# Designing a minibinder against a Dyadobacter DUF2383 protein

The target was a DUF2383 domain-containing protein from Dyadobacter. Its site was a helical surface with nonpolar side chains flanked by charged ones.

Target sequence: MDNLPTFVTSIVRLWNVNQHREDLYKQAMALDNVGSLRKICSHGFISSLLFKKELQWVYDGIKCALSDGEIGSILGKKTEQNDASFFSAQDKLSIARILREQERRTIKLYKATLNAMNLSYDENQILTDHLEKLKDLDFNINRELINSYENFQPFQNPIA

Starting minibinder, 82 residues: MSAEEIVEKLASKLKKLVKDAVEEIAENPGDDKEILRKFWKKFKKIVEKNLDKFADIDDDDPEFEEIFLKIIRKYADKVRIE

Backbone model:
Amino acid sequence: MDNLPTFVTSIVRLWNVNQHREDLYKQAMALDNVGSLRKICSHGFISSLLFKKELQWVYDGIKCALSDGEIGSILGKKTEQNDASFFSAQDKLSIARILREQERRTIKLYKATLNAMNLSYDENQILTDHLEKLKDLDFNINRELINSYENFQPFQNPIA
Amino acid sequence: MSAEEIVEKLASKLKKLVKDAVEEIAENPGDDKEILRKFWKKFKKIVEKNLDKFADIDDDDPEFEEIFLKIIRKYADKVRIE
């Protein structure tokens, strides 16, 4: 079986990607030009909060078996965080593409973790449930891309 | 049903759920993990159901959306059992 630091590193990585998801969805919801995408962003934002809580529970159970030194060496590399200025320059379609790319990266990470780690039944169920909801979000964001393409979105708001 | 009514009912339901979970833990020391798991399943159901209702509203009022999300975060953080 994989050693414990590899386990913890994977869980921390998933937690961090969900933090990045939270930041992106929160920024997207605050933009005037997201339109109907904002409700999908609310689902994304909530899912990231709930997933982080569940991952925290997994992490707390595993972390107690590690020394402070091991914990310090495992703290994962942070993913680069987008700032609000990045979103303020985007139209609805660009925002949807960014969010979808984030979800596709997140889905890949969950699949890799599920395939590579020897997880307990409960841990496997938690991550599988997350993966299913991420796929639903990706599908819904894709529907918004298709609908916007078909609905002749004439207004682009690149605010100076 | 208005966004305000959804927000008020969500807050009431989550408050009661937290109270019930705290009481069950007090009555059953040693079962914290199972009680927390049950609480969390109910918490997620209530949140998802009300998020679906909120998504169906034609009125896209960001103020109520922010309050809605604040309530969820508030009550998700209230029950920490270790």

Every structure and binding outcome here was computed rather than measured.

The binder initially engaged the site mainly through helices 2 and 3. Its Leu51, Leu69 and Ile72 gathered around target Ile46, while its Trp40, Phe43 and Lys44 lay against target Leu50. Salt bridges to target residues including Arg38, Glu54 and Lys133 bordered this patch.

## Trial 1

Following Ile72 to Thr, Arg73 to Lys and Val79 to Phe, predicted binding was enhanced. On binder helix 3, Thr72 still touched target Ile46, and Lys73 stayed against target Leu49 but lacked arginine's salt bridge to Glu22. Binder loop residue Phe79 gained a backbone hydrogen bond to target Lys53, which lost its pairing with binder Asp77. These mixed changes singled out no one mutation, and all three entered the running best.

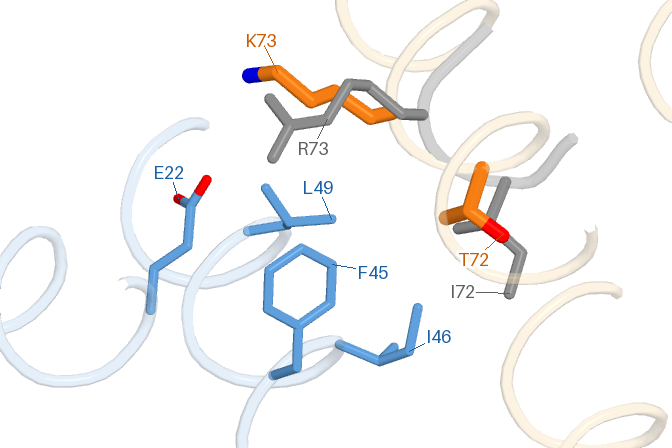
Binder Arg73 to Lys and Ile72 to Thr near target Glu22, Ile46 and Leu49, with old side chains gray, new ones orange and target residues blue. In every panel, a dashed line is a polar contact in that particular model; the description keeps to bonds found in a majority of the models.

## Trial 2

Our calculations indicated that Ala11 to Arg, Lys13 to Leu and Leu69 to Glu strongly disfavored complex formation. The variant could not be placed reliably and was discarded. The helix 1 positions had made no stable target contact, whereas Leu69 on helix 3 had nestled against target Met29, Phe45 and Ile46. Burying a carboxylate there was probably costly.

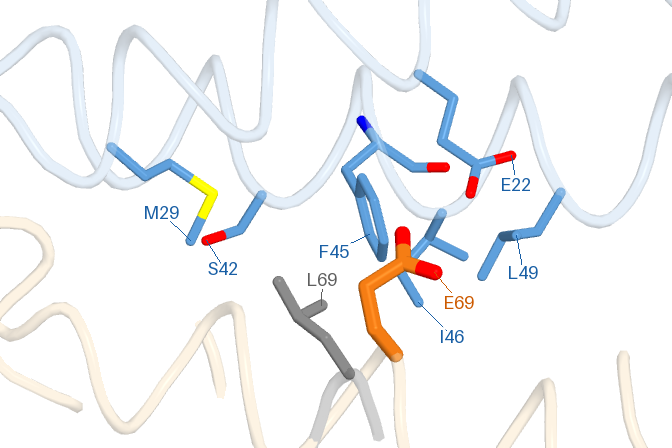
Binder Leu69 to Glu, overlaid on the earlier pose, near target Met29, Phe45 and Ile46.

## Trial 3

Under Arg37 to Ala, Lys44 to Pro and Glu65 to Lys, predicted binding was far worse. No dependable complex emerged, and the running best stood. Binder Arg37 had touched target Trp57, while binder Lys44 and Glu65 had paired with target Glu54 and Arg38, respectively. Proline may have distorted helix 2, and the new lysine may have repelled target Arg38.

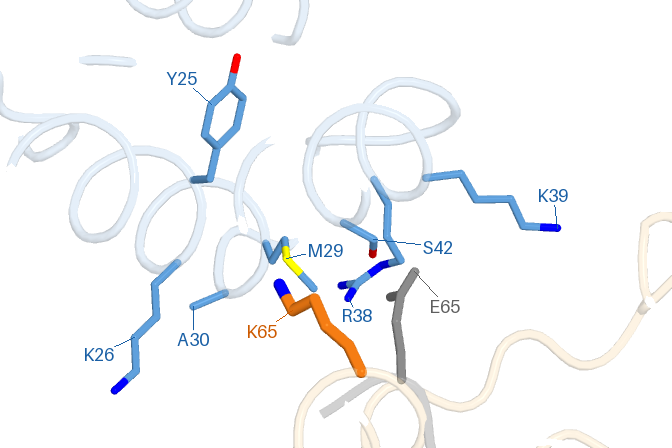
Binder Glu65 to Lys, overlaid on the earlier pose, near target Arg38 and Ser42.

## Trial 4

Following Asp52 to Gly, Phe68 to Thr and Ile81 to Glu, predicted binding was greatly reduced. The variant's position was uncertain, and it was dropped. Binder Asp52 had hydrogen-bonded to target His43, and glycine may also have loosened helix 2. Binder loop residue Ile81 had rested on the target's Trp57 and Asp60, where glutamate could have met charge repulsion.

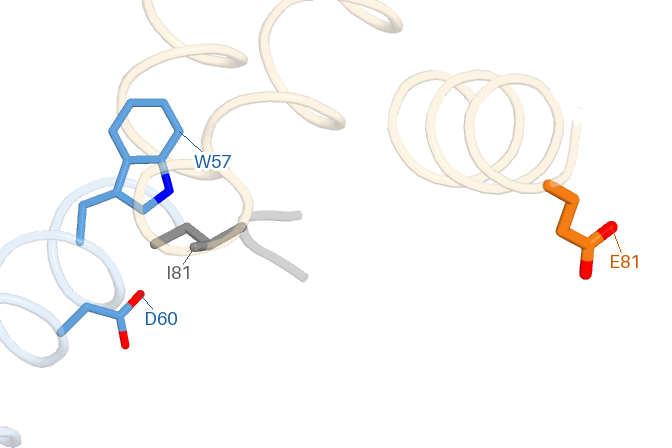
Binder Ile81 to Glu, overlaid on the earlier pose, near target Trp57 and Asp60.

## Trial 5

Our calculations indicated that Leu51 to Ile, Phe68 to Ile and Lys73 to Tyr strongly disfavored association. No trustworthy arrangement was found, and none was kept. Binder Leu51 had fitted against target Ser42, His43 and Ile46, and binder Lys73 against target Leu49. Isoleucine branches nearer the backbone than leucine and may have fitted poorly, though the other mutations could also have been responsible.

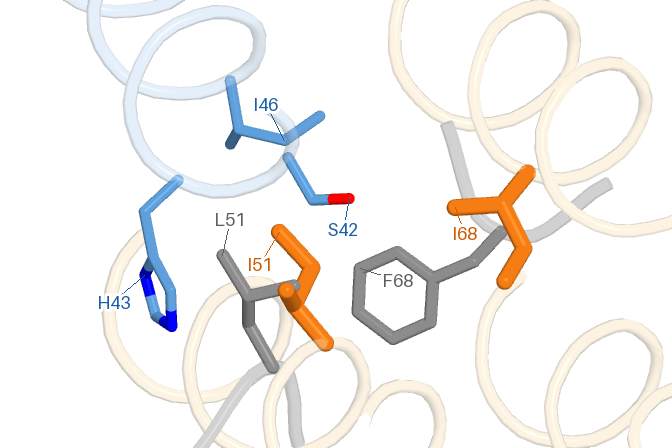
Binder Leu51 to Ile and Phe68 to Ile near target Ser42, His43 and Ile46.

## Trial 6

With Ser12 to Arg, Glu65 to Leu and Ala76 to Val, predicted binding was far better. On binder helix 3, Leu65 remained against target Arg38 and Ser42 despite giving up glutamate's salt bridge and hydrogen bond. Leucine may have covered this surface at a lower cost of shedding water.

Binder Val76 pressed against target Lys53 and formed a backbone hydrogen bond with it, where alanine had only grazed it. Binder Lys73 also gained a salt bridge to target Glu22, while Arg12 on helix 1 made no lasting contact. The mutations joined the running best together, their contributions unresolved.

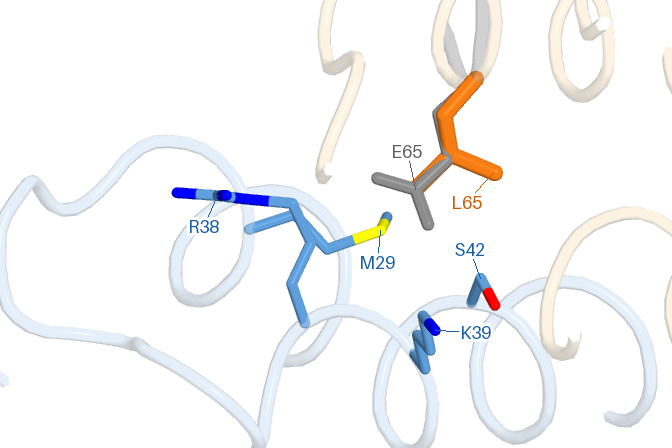
Binder Glu65 to Leu near target Met29, Arg38 and Ser42.

## Trial 7

Following Ala55 to Leu, Leu69 to Glu and Arg80 to Thr, predicted binding was reduced. Binder Leu55 added packing against target Lys39, Ser42 and His43, but binder Glu69 lost leucine's contact with target Ile46. The salt bridge from binder Asp60 to target Arg38 also disappeared. The added packing apparently could not offset these losses, and the variant was set aside.

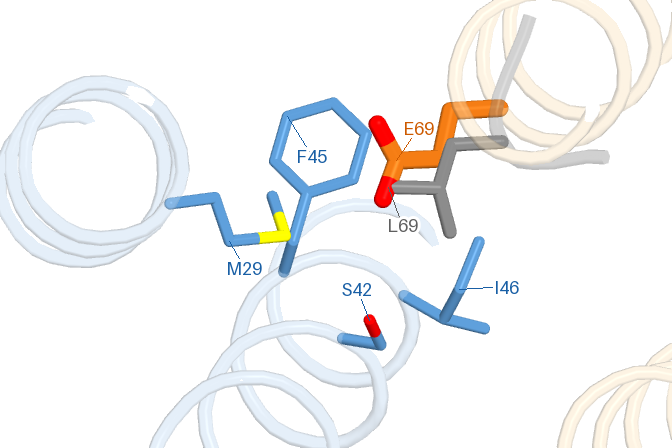
Binder Leu69 to Glu near target Met29, Phe45 and Ile46.

## Trial 8

Our calculations indicated that Asp52 to Glu, Leu69 to Glu and Tyr75 to Ser strongly disfavored binding. Binder Glu69 found a hydrogen bond to target Ser42 but again lost target Ile46, suggesting that a polar bond was a poor substitute for nonpolar packing. Binder positions 52 and 75 had little or no target contact before or after. The running best was retained.

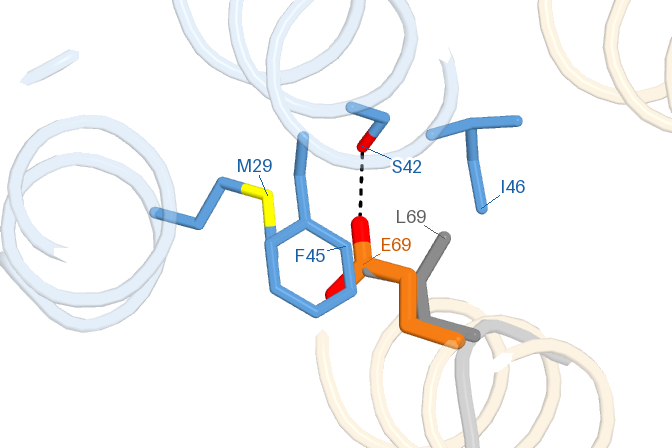
Binder Leu69 to Glu near target Ser42, Phe45 and Ile46.

## Trial 9

Under Trp40 to Tyr, Asp56 to Trp and Leu69 to Tyr, modelled binding was worse. On binder helix 2, Tyr40 preserved the hydrogen bond to target Glu54 but lost tryptophan's reach to Leu50 and Lys53. Binder Tyr69 kept target Phe45 and Ile46 and exchanged Met29 for Leu49 and a hydrogen bond to Glu22. The smaller ring at position 40 may have outweighed those gains, and nothing was carried forward.

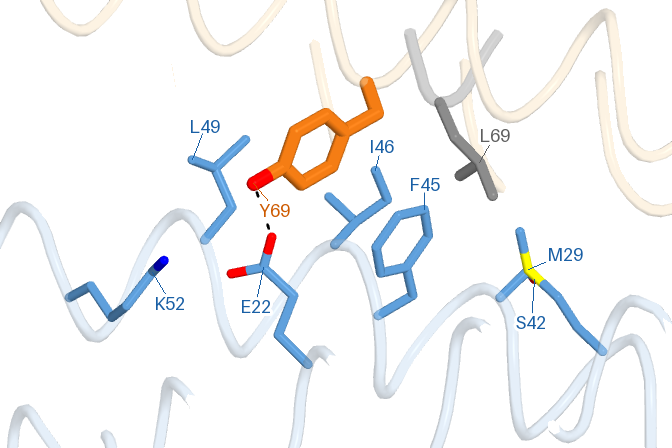
Binder Leu69 to Tyr near target Glu22, Phe45, Ile46 and Leu49.

## Trial 10

Following Asn50 to Thr, Asp60 to Leu and Val76 to Ile, predicted binding fell sharply. Binder Ile76 reached target Leu49 and Leu50 but lost the backbone hydrogen bond to target Lys53. In the binder loop, Leu60 could not replace aspartate's salt bridge to target Arg38. These polar links may have mattered more than extra packing, and the variant was dropped.

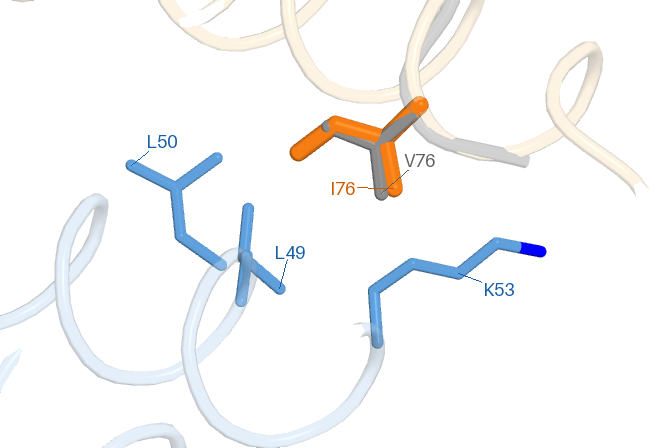
Binder Val76 to Ile near target Leu49, Leu50 and Lys53.

## Trial 11

Our calculations indicated that Lys44 to Met, Ile57 to Arg and Phe79 to Leu strongly disfavored complex formation. Binder Met44 still lay on target Leu50 but had no charge to pair with target Glu54. Binder Arg57 lost the loop's backbone hydrogen bond to target Lys39, perhaps through repulsion, whereas binder Leu79 kept its bond to target Lys53. The running best stood.

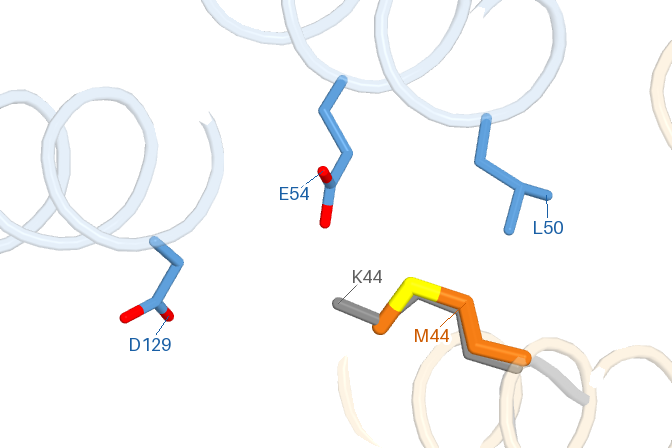
Binder Lys44 to Met near target Leu50 and Glu54.

## Trial 12

With Lys44 to Val, Leu51 to Lys and Asp60 to Gly, expected binding was far worse. The salt bridges to target Glu54 and Arg38 vanished. Binder Lys51 retained target His43 but not Ser42 or Ile46, plausibly because its charged tip favored water. The mutations were not kept.

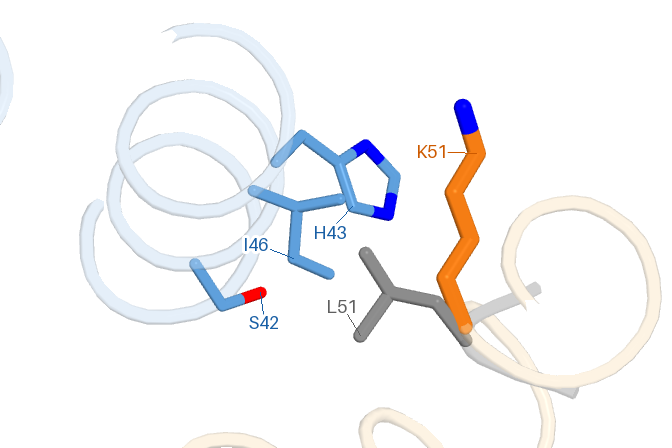
Binder Leu51 to Lys near target Ser42, His43 and Ile46.

## Trial 13

Following Ala55 to Gln, Asp60 to Thr and Leu69 to Lys, predicted binding was greatly reduced. The variant had no reliable placement and was discarded. Threonine removed the charge that had paired with target Arg38, while lysine introduced one where leucine had met target Met29, Phae45 and Ile46. That patch probably suited neither sign of charge.

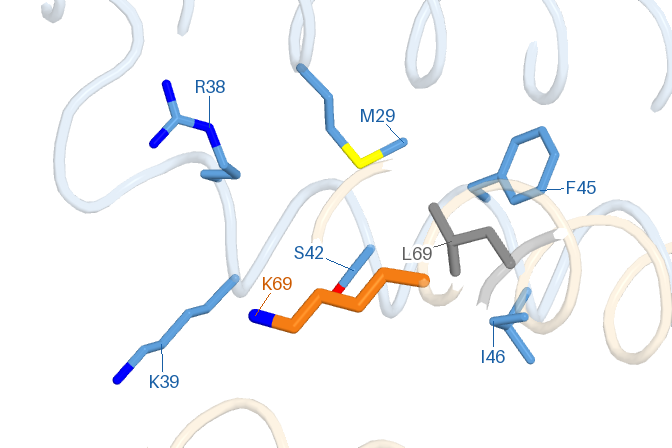
Binder Leu69 to Lys, overlaid on the earlier pose, near target Met29, Phe45 and Ile46.

## Trial 14

Our calculations indicated that Lys44 to His, Ala55 to Glu and Asp60 to Tyr strongly disfavored association. Binder His44 packed more broadly and hydrogen-bonded to target Glu54 and Lys133, while binder Glu55 and Tyr60 leaned on target Lys39. However, the salt bridges to target Glu54 and Arg38 and the backbone bonds to target Lys39 were lost. The new contacts apparently did not compensate, so the running best remained.

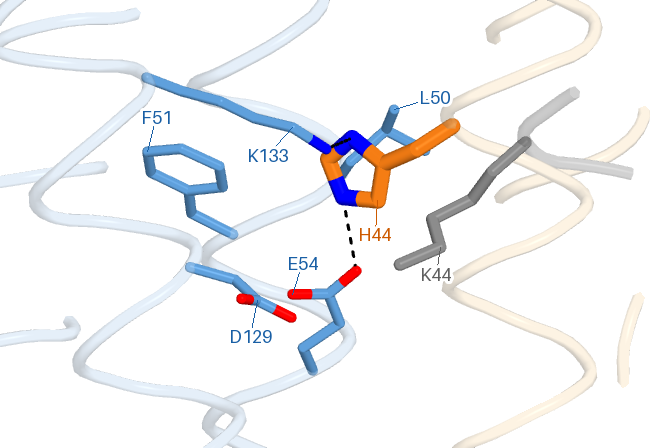
Binder Lys44 to His near target Leu50, Phe51, Glu54 and Lys133.

## Trial 15

Under Lys44 to Leu, Leu51 to Tyr and Arg80 to Lys, predicted binding was far worse. No convincing complex was obtained, and the variant was dropped. Binder Leu44 could not supply lysine's charge to target Glu54, and binder Tyr51 may have been too bulky for leucine's place beside target Ser42, His43 and Ile46.

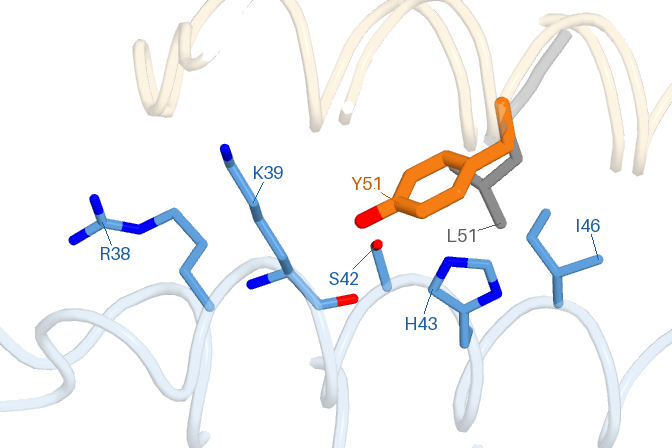
Binder Leu51 to Tyr, overlaid on the earlier pose, near target Ser42, His43 and Ile46.

## Trial 16

Following Asp60 to Ser, Leu65 to Met and Phe79 to Asp, predicted binding was greatly reduced. Target Arg38 lost both its salt bridge with binder position 60 and its packing with position 65. Binder Asp79 only brushed target Lys53 despite their opposite charges, and the backbone hydrogen bond there was gone. Any of these losses could have contributed, and none of the mutations was kept.

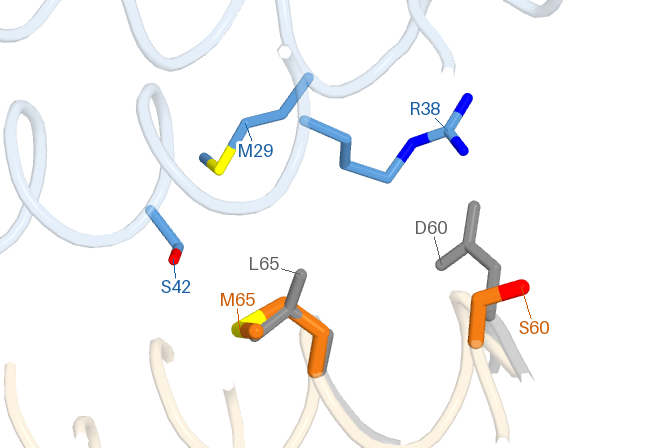
Binder Leu65 to Met and Asp60 to Ser near target Met29, Arg38 and Ser42.

## What the target wanted from a binder

The overall best design combined the mutations of trials 1 and 6. It was predicted to bind far better than the start, with a confidently modelled interface.

Final sequence: MSAEEIVEKLARKLKKLVKDAVEEIAENPGDDKEILRKFWKKFKKIVEKNLDKFADIDDDDPEFLEIFLKITKKYVDKFRIE

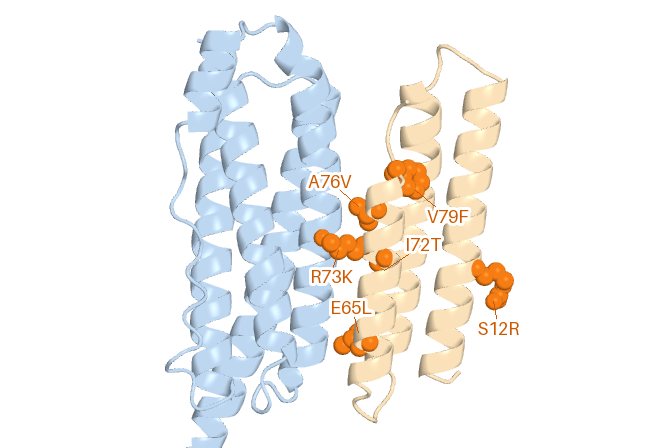
The final complex, with the target pale blue, the binder pale orange and side chains differing from the start as orange spheres.

The predictions favored nonpolar coverage of target Ile46 and its surroundings by binder Val47, Leu51, Leu65 and Leu69, with Thr72 alongside. They also favored a broad aromatic ring, binder Trp40, across target Leu50, Lys53, Glu54 and Trp57.

Around this core, the preferred design paired binder Lys44 with target Glu54, binder Glu48 with target Lys133, binder Asp60 with target Arg38, and binder Lys73 with target Glu22. Backbone hydrogen bonds linked binder Ala55 and Ile57 to target Lys39, and binder Val76 and Phe79 to target Lys53.

The predictions argued against charge at binder position 69, replacing Leu51, or removing the charges of Lys44 and Asp60, even for extra packing. Because mutations always came in groups, each positional preference remained an inference.